# Designing a minibinder against a putative pterin-4-alpha-carbinolamine dehydratase

Target, from Gammaproteobacteria: MENLKATDNQLLEFIAENQLWSLQENKLHREFVFSDFVTAFGFMAQAALIAERSNHHPEWFNVYKKVVVNLTTHEVGGISNKDFKLAKEMDKIADHIM

Starting binder: QALDELERELAADDGSLTPEYRKLLRAAVREAREVLRAIRRDGGPDSEKARRLRRIAIRIIRRLLAAPRDDVAKVRSAIRELRLIRRLLQQ

Predicted structure:
Amino acid sequence: MENLKATDNQLLEFIAENQLWSLQENKLHREFVFSDFVTAFGFMAQAALIAERSNHHPEWFNVYKKVVVNLTTHEVGGISNKDFKLAKEMDKIADHIM
Amino acid sequence: QALDELERELAADDGSLTPEYRKLLRAAVREAREVLRAIRRDGGPDSEKARRLRRIAIRIIRRLLAAPRDDVAKVRSAIRELRLIRRLLQQ
Repeated sequence: MENLKATDNQLLEFIAENQLWSLQENKLHREFVFSDFVTAFGFMAQAALIAERSNHHPEWFNVYKKVVVNLTTHEVGGISNKDFKLAKEMDKIADHIM
Repeated sequence: QALDELERELAADDGSLTPEYRKLLRAAVREAREVLRAIRRDGGPDSEKARRLRRIAIRIIRRLLAAPRDDVAKVRSAIRELRLIRRLLQQ
């Protein structure tokens, strides 16, 4: 069973309900800013565990307190449900850490 | 209302905006205006779809208003999201 590229309606619904995420160059984009570097690293460590369990990994980088995340599904050439799920899991982690 | 604020900010150009940013911001304002106009044209004032799309467009505009005035990526993102709404209206 193939993964499906998100429709325009699915993209809009996600952006509408998950306002800290935006669309950049065919990817879901969010910048997370934490209180300090250790907190940012802790976020990444927890997100990495979720990503590995679901076998779906972010494109991201960290500079000090900031973690810049881009989510896409290369096998469908765009955004898929896997990206929506990972985005929501990342938001959940960030909400707990603050 | 949010669009009016963005238009006023663009009109009050004091030279602090880079040419690239200003060009993109003008494109975003134009796209937002066209989207809001198209929503009004395609749905009546009581259309649930029209009200929902209008709220989403206004949120995009407000997020752009809150963005730093040198963040071209956020302006490009706003343009793309407004165009997504426009494509859905054409169905």

Every structure and binding outcome here is predicted by computation, and none is measured.

## Step 1: A73->R/K74->A/I85->V

In the starting binder, which is the first reference, A73 and K74 graze target Q24 and E31 respectively, while I85 rests on target L12.

The variant shows reduced predicted binding and is set aside. R73 leans on Q24 and V85 still meets L12, but A74 makes no lasting contact, and binder R63 loses its hydrogen bond to the target Q19 backbone. Those losses may outweigh the added contact.

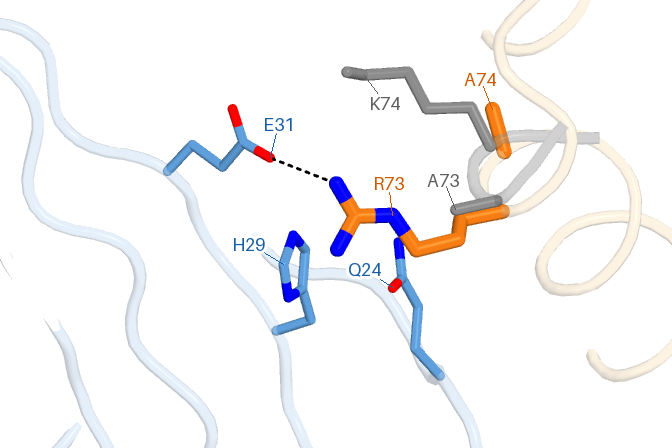
A73->R/K74->A near target Q24, H29 and E31, with old side chains gray, new ones orange and target residues blue. The close-ups each come from a single predicted structure, whose polar contacts are dashed; the description keeps to bonds found in a majority of the models.

## Step 2: L53->I/R59->F/L88->D

Binder L53 brushes target L12. R59 hydrogen-bonds to the target A16 backbone and lies against Q19, and L88 covers target D8, N9 and L12.

If these changes are introduced, binding is predicted to weaken sharply, so the reference stays. I53 remains marginal, F59 meets target I15 and Q19 without the hydrogen bond, and D88 keeps only L12. A carboxylate probably suits neither that leucine nor the nearby acidic D8.

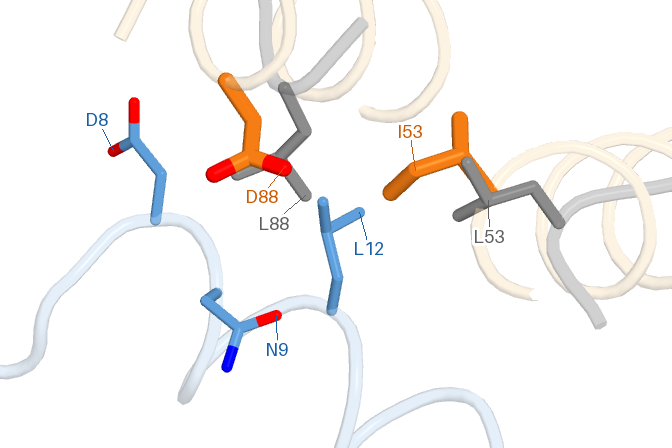
L88->D/L53->I beside target D8, N9 and L12.

## Step 3: I56->V/E81->S/L88->F

Binder I56 sits against target L12 and A16, and L88 against D8, N9 and L12. E81 lies along target I15, S22 and L23 and hydrogen-bonds to the L23 backbone.

By prediction, this variant should bind far less tightly than the reference, and it is dropped. It has no reliable placement on the target. Serine may be too short to replace E81, and phenylalanine may fit poorly at 88, but the effects cannot be separated.

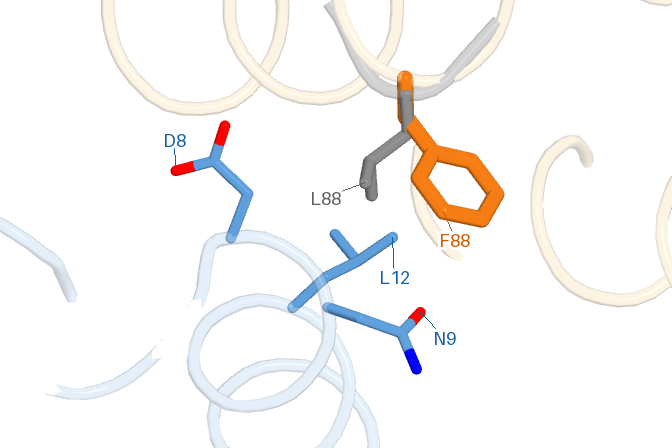
L88->F overlaid on the reference pose, with target D8, N9 and L12.

## Step 4: A73->L/S77->G/R80->Q/E81->P

Binder A73 skims target Q24. S77 and E81 both hydrogen-bond to the target L23 backbone, and R80 leans on L23.

Predicted binding deteriorates greatly versus the reference, which stands. The modelled complex is too uncertain to read. Glycine and proline cannot make those side-chain hydrogen bonds, and both tend to destabilize helices, so binder helix 4 may itself suffer.

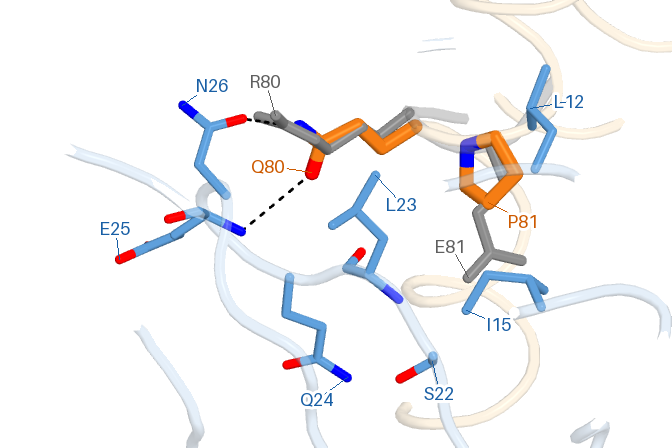
R80->Q/E81->P near target I15 and the S22 to N26 stretch.

## Step 5: L53->I/S77->D/L84->Q/L88->Q

Binder L53 lightly touches target L12, and S77 bonds to the L23 backbone. Binder L84 and L88 share target D8 and L12, with L84 also reaching L11 and L88 reaching N9.

With these changes in place, the target is predicted to be engaged far worse, and the variant is discarded. No trustworthy arrangement emerges. Polar glutamines are plausibly poor cover for the target's leucines, though D77 could also disturb the bond to L23.

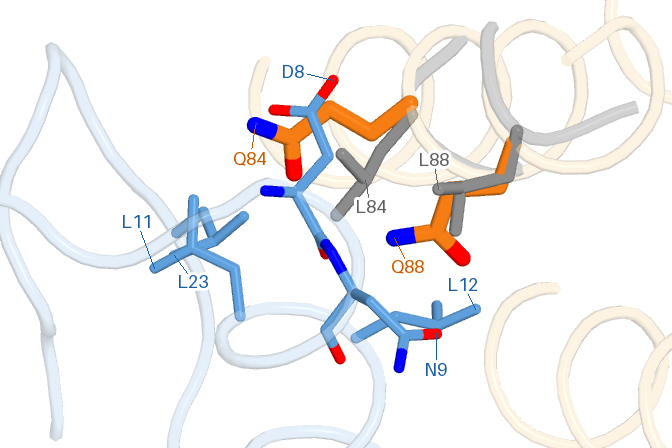
L84->Q/L88->Q overlaid on the reference pose, with target D8, N9, L11 and L12.

## Step 6: R63->G/L64->R/R80->E

Binder R63 hydrogen-bonds to the backbone of target Q19 and W21, while L64 has no consistent contact. R80 rests on target L23.

In this variant, the binder's modelled hold on the target is stronger, and it becomes the reference. G63 drops out of the interface, but R64 takes over its backbone bonds and also lies against target S22. E80 keeps L23 and adds hydrogen bonds to the backbone of target E25 and N26. A carboxylate can accept bonds from a loop's NH groups, which arginine cannot. That may explain the gain, although the relocated arginine could contribute too.

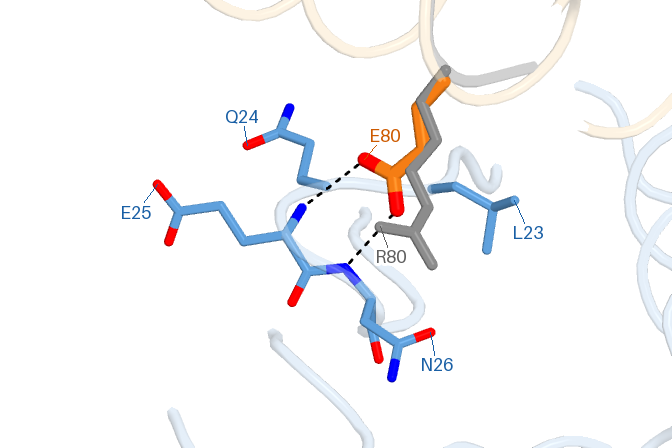
R80->E beside target L23, Q24, E25 and N26.

## Step 7: R59->K/L84->A/R87->S/L88->F

Binder R59 bonds to the target A16 backbone. L84 and L88 cover the target helix around D8 and L12, and R87 forms a salt bridge with D8.

The variant shows greatly reduced predicted binding and is not kept. K59 touches A16 without the hydrogen bond, A84 only grazes target L23, S87 loses contact, and F88 meets D8 alone. Giving up both the charge pair and this cover on L12 is the likely cost.

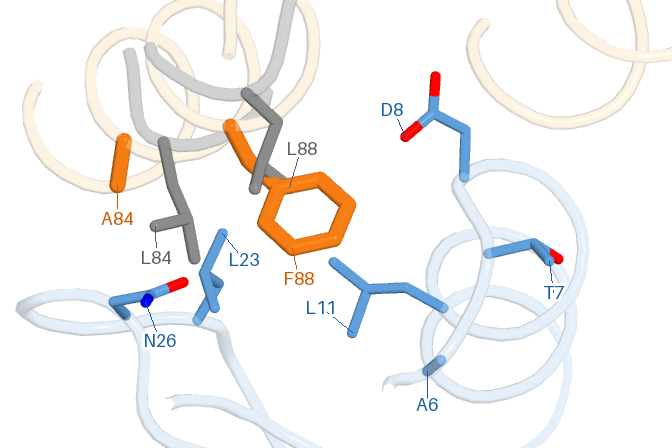
L88->F/L84->A, with the old binder overlaid on the new pose, near target D8, L11 and L23.

## Step 8: R59->H/S77->L/E80->L/R87->M

Binder R59, S77 and E80 hydrogen-bond to the target backbone, at A16, L23 and E25/N26 respectively. R87 pairs with target D8.

If these changes are made, binding is expected to weaken severely, so the reference is retained. The prediction settles on no dependable complex. Leucine and methionine cannot reproduce those polar links, and the leucines may bury backbone groups without giving them partners.

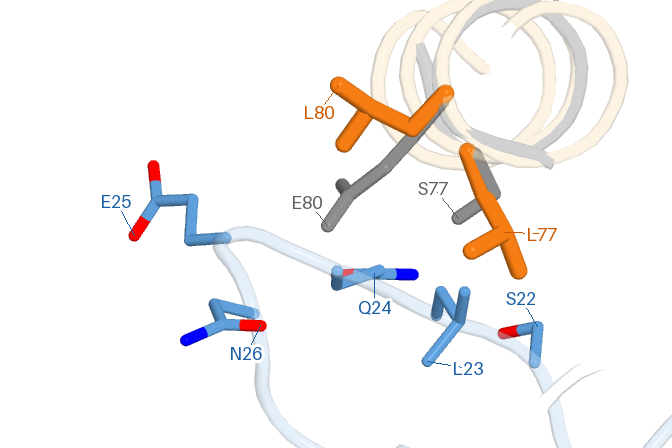
E80->L/S77->L overlaid on the reference pose, along target S22 to N26.

## Step 9: R59->A/E81->D/L88->V

Binder R59 contacts target A16 and Q19, E81 spans I15, S22 and L23, and L88 sits over D8, N9 and L12.

In the model, this variant should bind much less tightly than the reference, and it is dropped. V88 retains the leucine's partners. A59 loses contact, while D81 keeps the L23 backbone bond but not the packing. Binder R64 also lets go of target Q19 and S22. New contacts from binder S77, L84 and Q91 do not compensate, which suggests that reach matters at 59, 81 or both.

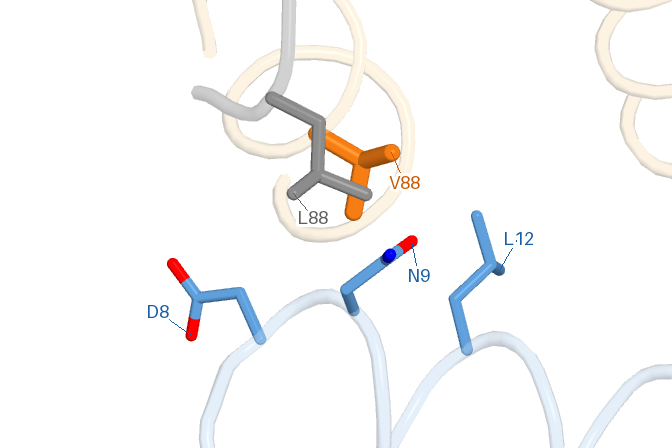
L88->V against target D8, N9 and L12.

## Step 10: S77->Q/E80->R/E81->Q

Binder S77 and E81 bond to the target L23 backbone, and E80 to that of E25 and N26.

Predicted binding falls far below the reference, which is unchanged. No convincing binding mode appears. R80 was compatible with the starting interface, so that reversal alone seems an insufficient explanation. A bulkier residue at 77 or the lost charge at 81 may disrupt the bonds to L23.

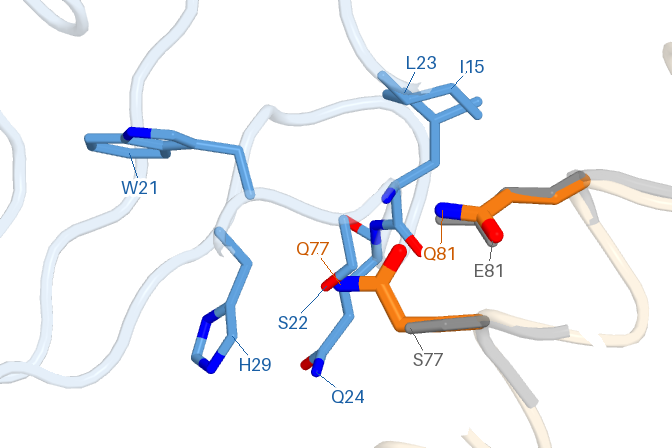
E81->Q/S77->Q overlaid on the reference pose, near target I15, S22, L23 and Q24.

## Step 11: R64->S/S77->H/R87->N

Binder R64 bonds to the backbone of target Q19 and W21, S77 bonds to that of L23, and R87 pairs with D8.

With these changes in place, modelled engagement of the target is much worse, and the variant is set aside. Its position on the target is uncertain. Serine and asparagine lack arginine's reach and charge, and histidine may crowd the target strand, so several anchors could fail together.

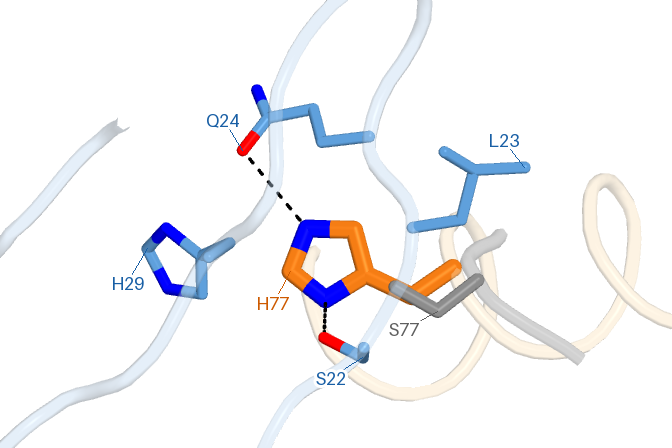
S77->H near target S22, L23, Q24 and H29.

## Step 12: A73->G/E80->D/I85->M

Binder A73 brushes target Q24, E80 touches L23 and bonds to the E25 and N26 backbone, and I85 rests on L12.

In this variant, the binder's predicted hold is about the same, so the reference stays. G73 bonds to Q24 through its own backbone, D80 keeps L23 and E25 but loses N26, and M85 still meets L12. Binder R52 gains a salt bridge with target E13, and binder S77 a hydrogen bond to Q24. Preserving the acid at 80 and the hydrophobic side chain at 85 probably helps, with small gains offsetting the loss.

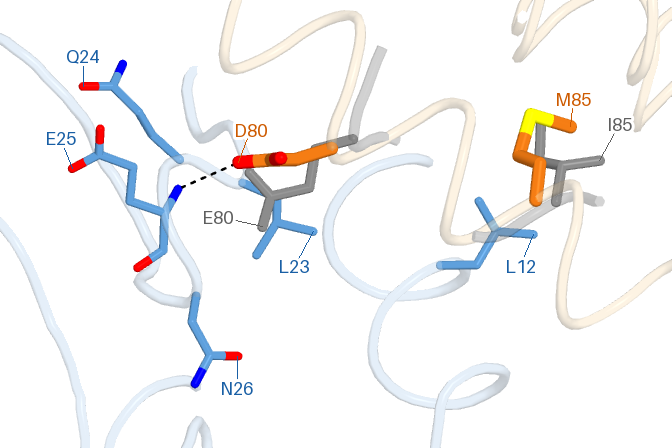
E80->D/I85->M with target L12 and L23 to N26.

## Step 13: R59->A/A73->L/E81->D

Binder R59 contacts target A16 and Q19, A73 skims Q24, and E81 lies across I15, S22 and L23.

The variant shows a steep drop in predicted binding and is discarded. There is no credible complex to inspect. It shares A59 and D81 with step 9, which strengthens the suspicion against that pair without showing which matters more.

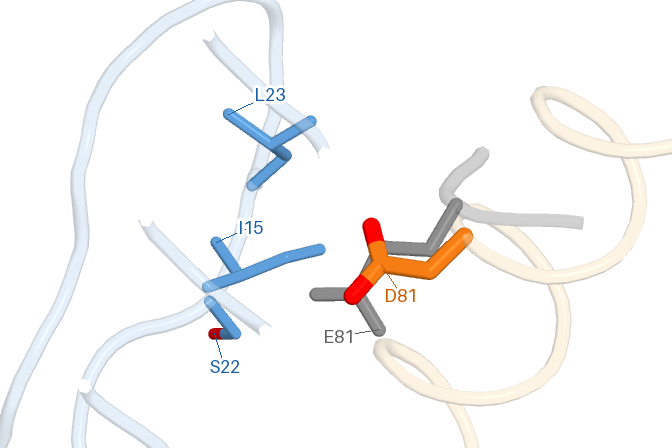
E81->D near target I15, S22 and L23.

## Step 14: I56->A/A57->G/A73->T/L88->V

Binder I56 rests on target L12 and A16, while A57 has no regular contact. A73 grazes target Q24, and L88 covers D8, N9 and L12.

If these changes are introduced, binding is predicted to improve, and the variant becomes the reference. A56 and G57 touch the target only lightly, T73 sits against Q24, and V88 keeps the leucine's partners. Binder R52 now pairs with target E13, and binder L53 settles on N9 and E13, though R64 leaves target S22. Smaller side chains may let binder helix 3 lie closer to the target helix, but no single change can be credited.

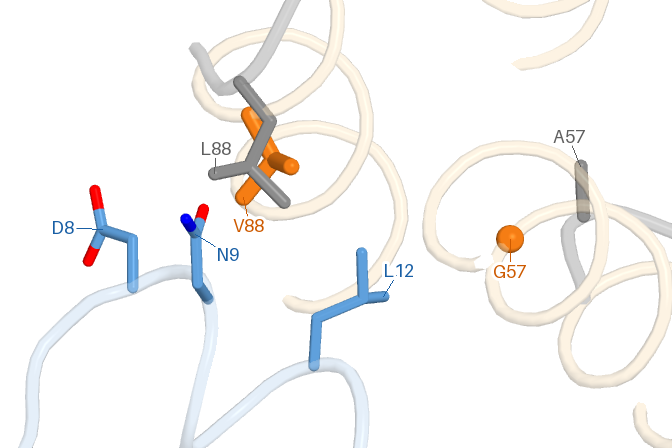
L88->V/A57->G beside target D8, N9 and L12.

## Step 15: R52->W/R64->F/E80->A/E81->S

Binder R52 pairs with target E13, and R64 bonds to the Q19 and W21 backbone. E80 and E81 lie against target L23 and bond to the backbone at E25/N26 and L23 respectively.

This variant should bind far less tightly than the reference, according to the prediction, and is not kept. It cannot be placed with confidence. Aromatic rings and short side chains probably cannot replace charged anchors spread across both binder helices.

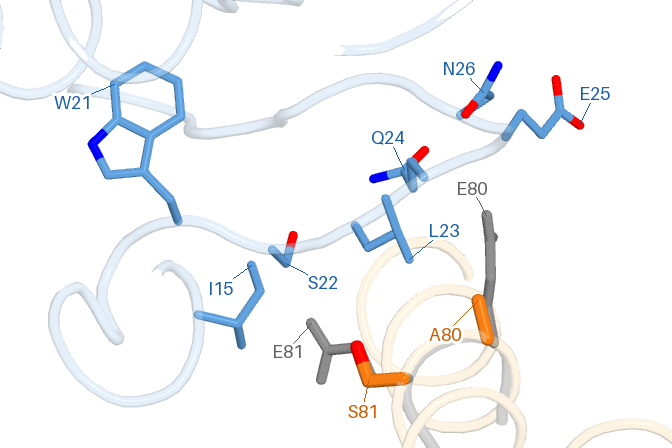
E80->A/E81->S near target I15 and W21 to N26.

## Step 16: S16->E/R59->A/I60->V

Binder S16, in a loop, makes no sustained contact. R59 now forms a salt bridge with target E17 and bonds to Q19 through its own backbone. I60 rests on target L12, I15 and A16.

Predicted binding deteriorates sharply versus the reference, which stays. Binder E16 remains out of contact, A59 only brushes Q19, and V60 only brushes I15. Losing the salt bridge and thinning the hydrophobic contact probably both count.

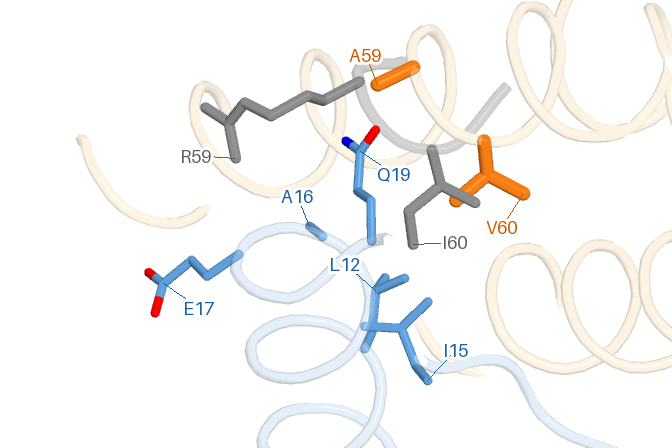
I60->V/R59->A with target L12, I15, A16, E17 and Q19.

## What this target wants from a binder

The best design is the step 14 variant, carrying I56->A/A57->G/R63->G/L64->R/A73->T/R80->E/L88->V. Its modelled interface is confident, and its predicted binding is far better than the starting binder's.

Final binder: QALDELERELAADDGSLTPEYRKLLRAAVREAREVLRAIRRDGGPDSEKARRLRRAGIRIIRGRLAAPRDDVTKVRSAIEELRLIRRVLQQ

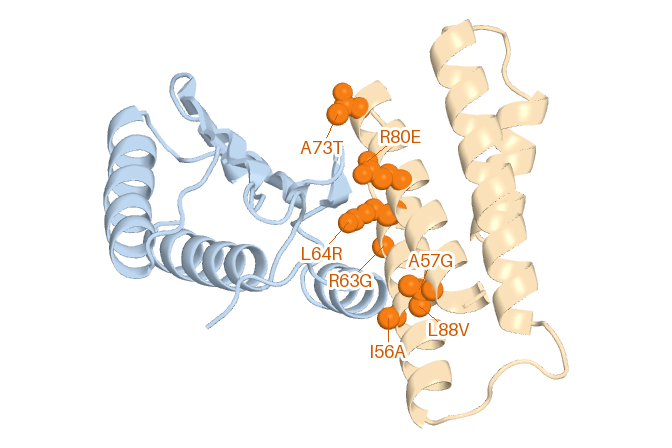
The final complex, with the target pale blue, the binder pale orange and side chains that differ from the start as orange spheres.

The predictions favor hydrophobic cover on the target helix around L12, supplied by binder L53, I60, L84, I85 and V88, with small residues at 56 and 57. Around that patch, they favor arginines at binder 52, 59 and 87, pairing with target E13, E17 and D8.

Along the target's strand and loops, they favor side chains that hydrogen-bond to backbone: binder R64 to Q19 and W21, the small S77 and the long acidic E81 to L23, and an acid at 80 to the E25 loop. Binder T73 adds contact with target Q24.

They disfavor polar or aromatic residues at 88, shortening I60, and nonpolar replacements for the backbone-binding residues. Every variant that alters R59, S77, E81, L84 or R87 is predicted to bind far worse. Because changes always come in groups, these preferences are inferences about each position.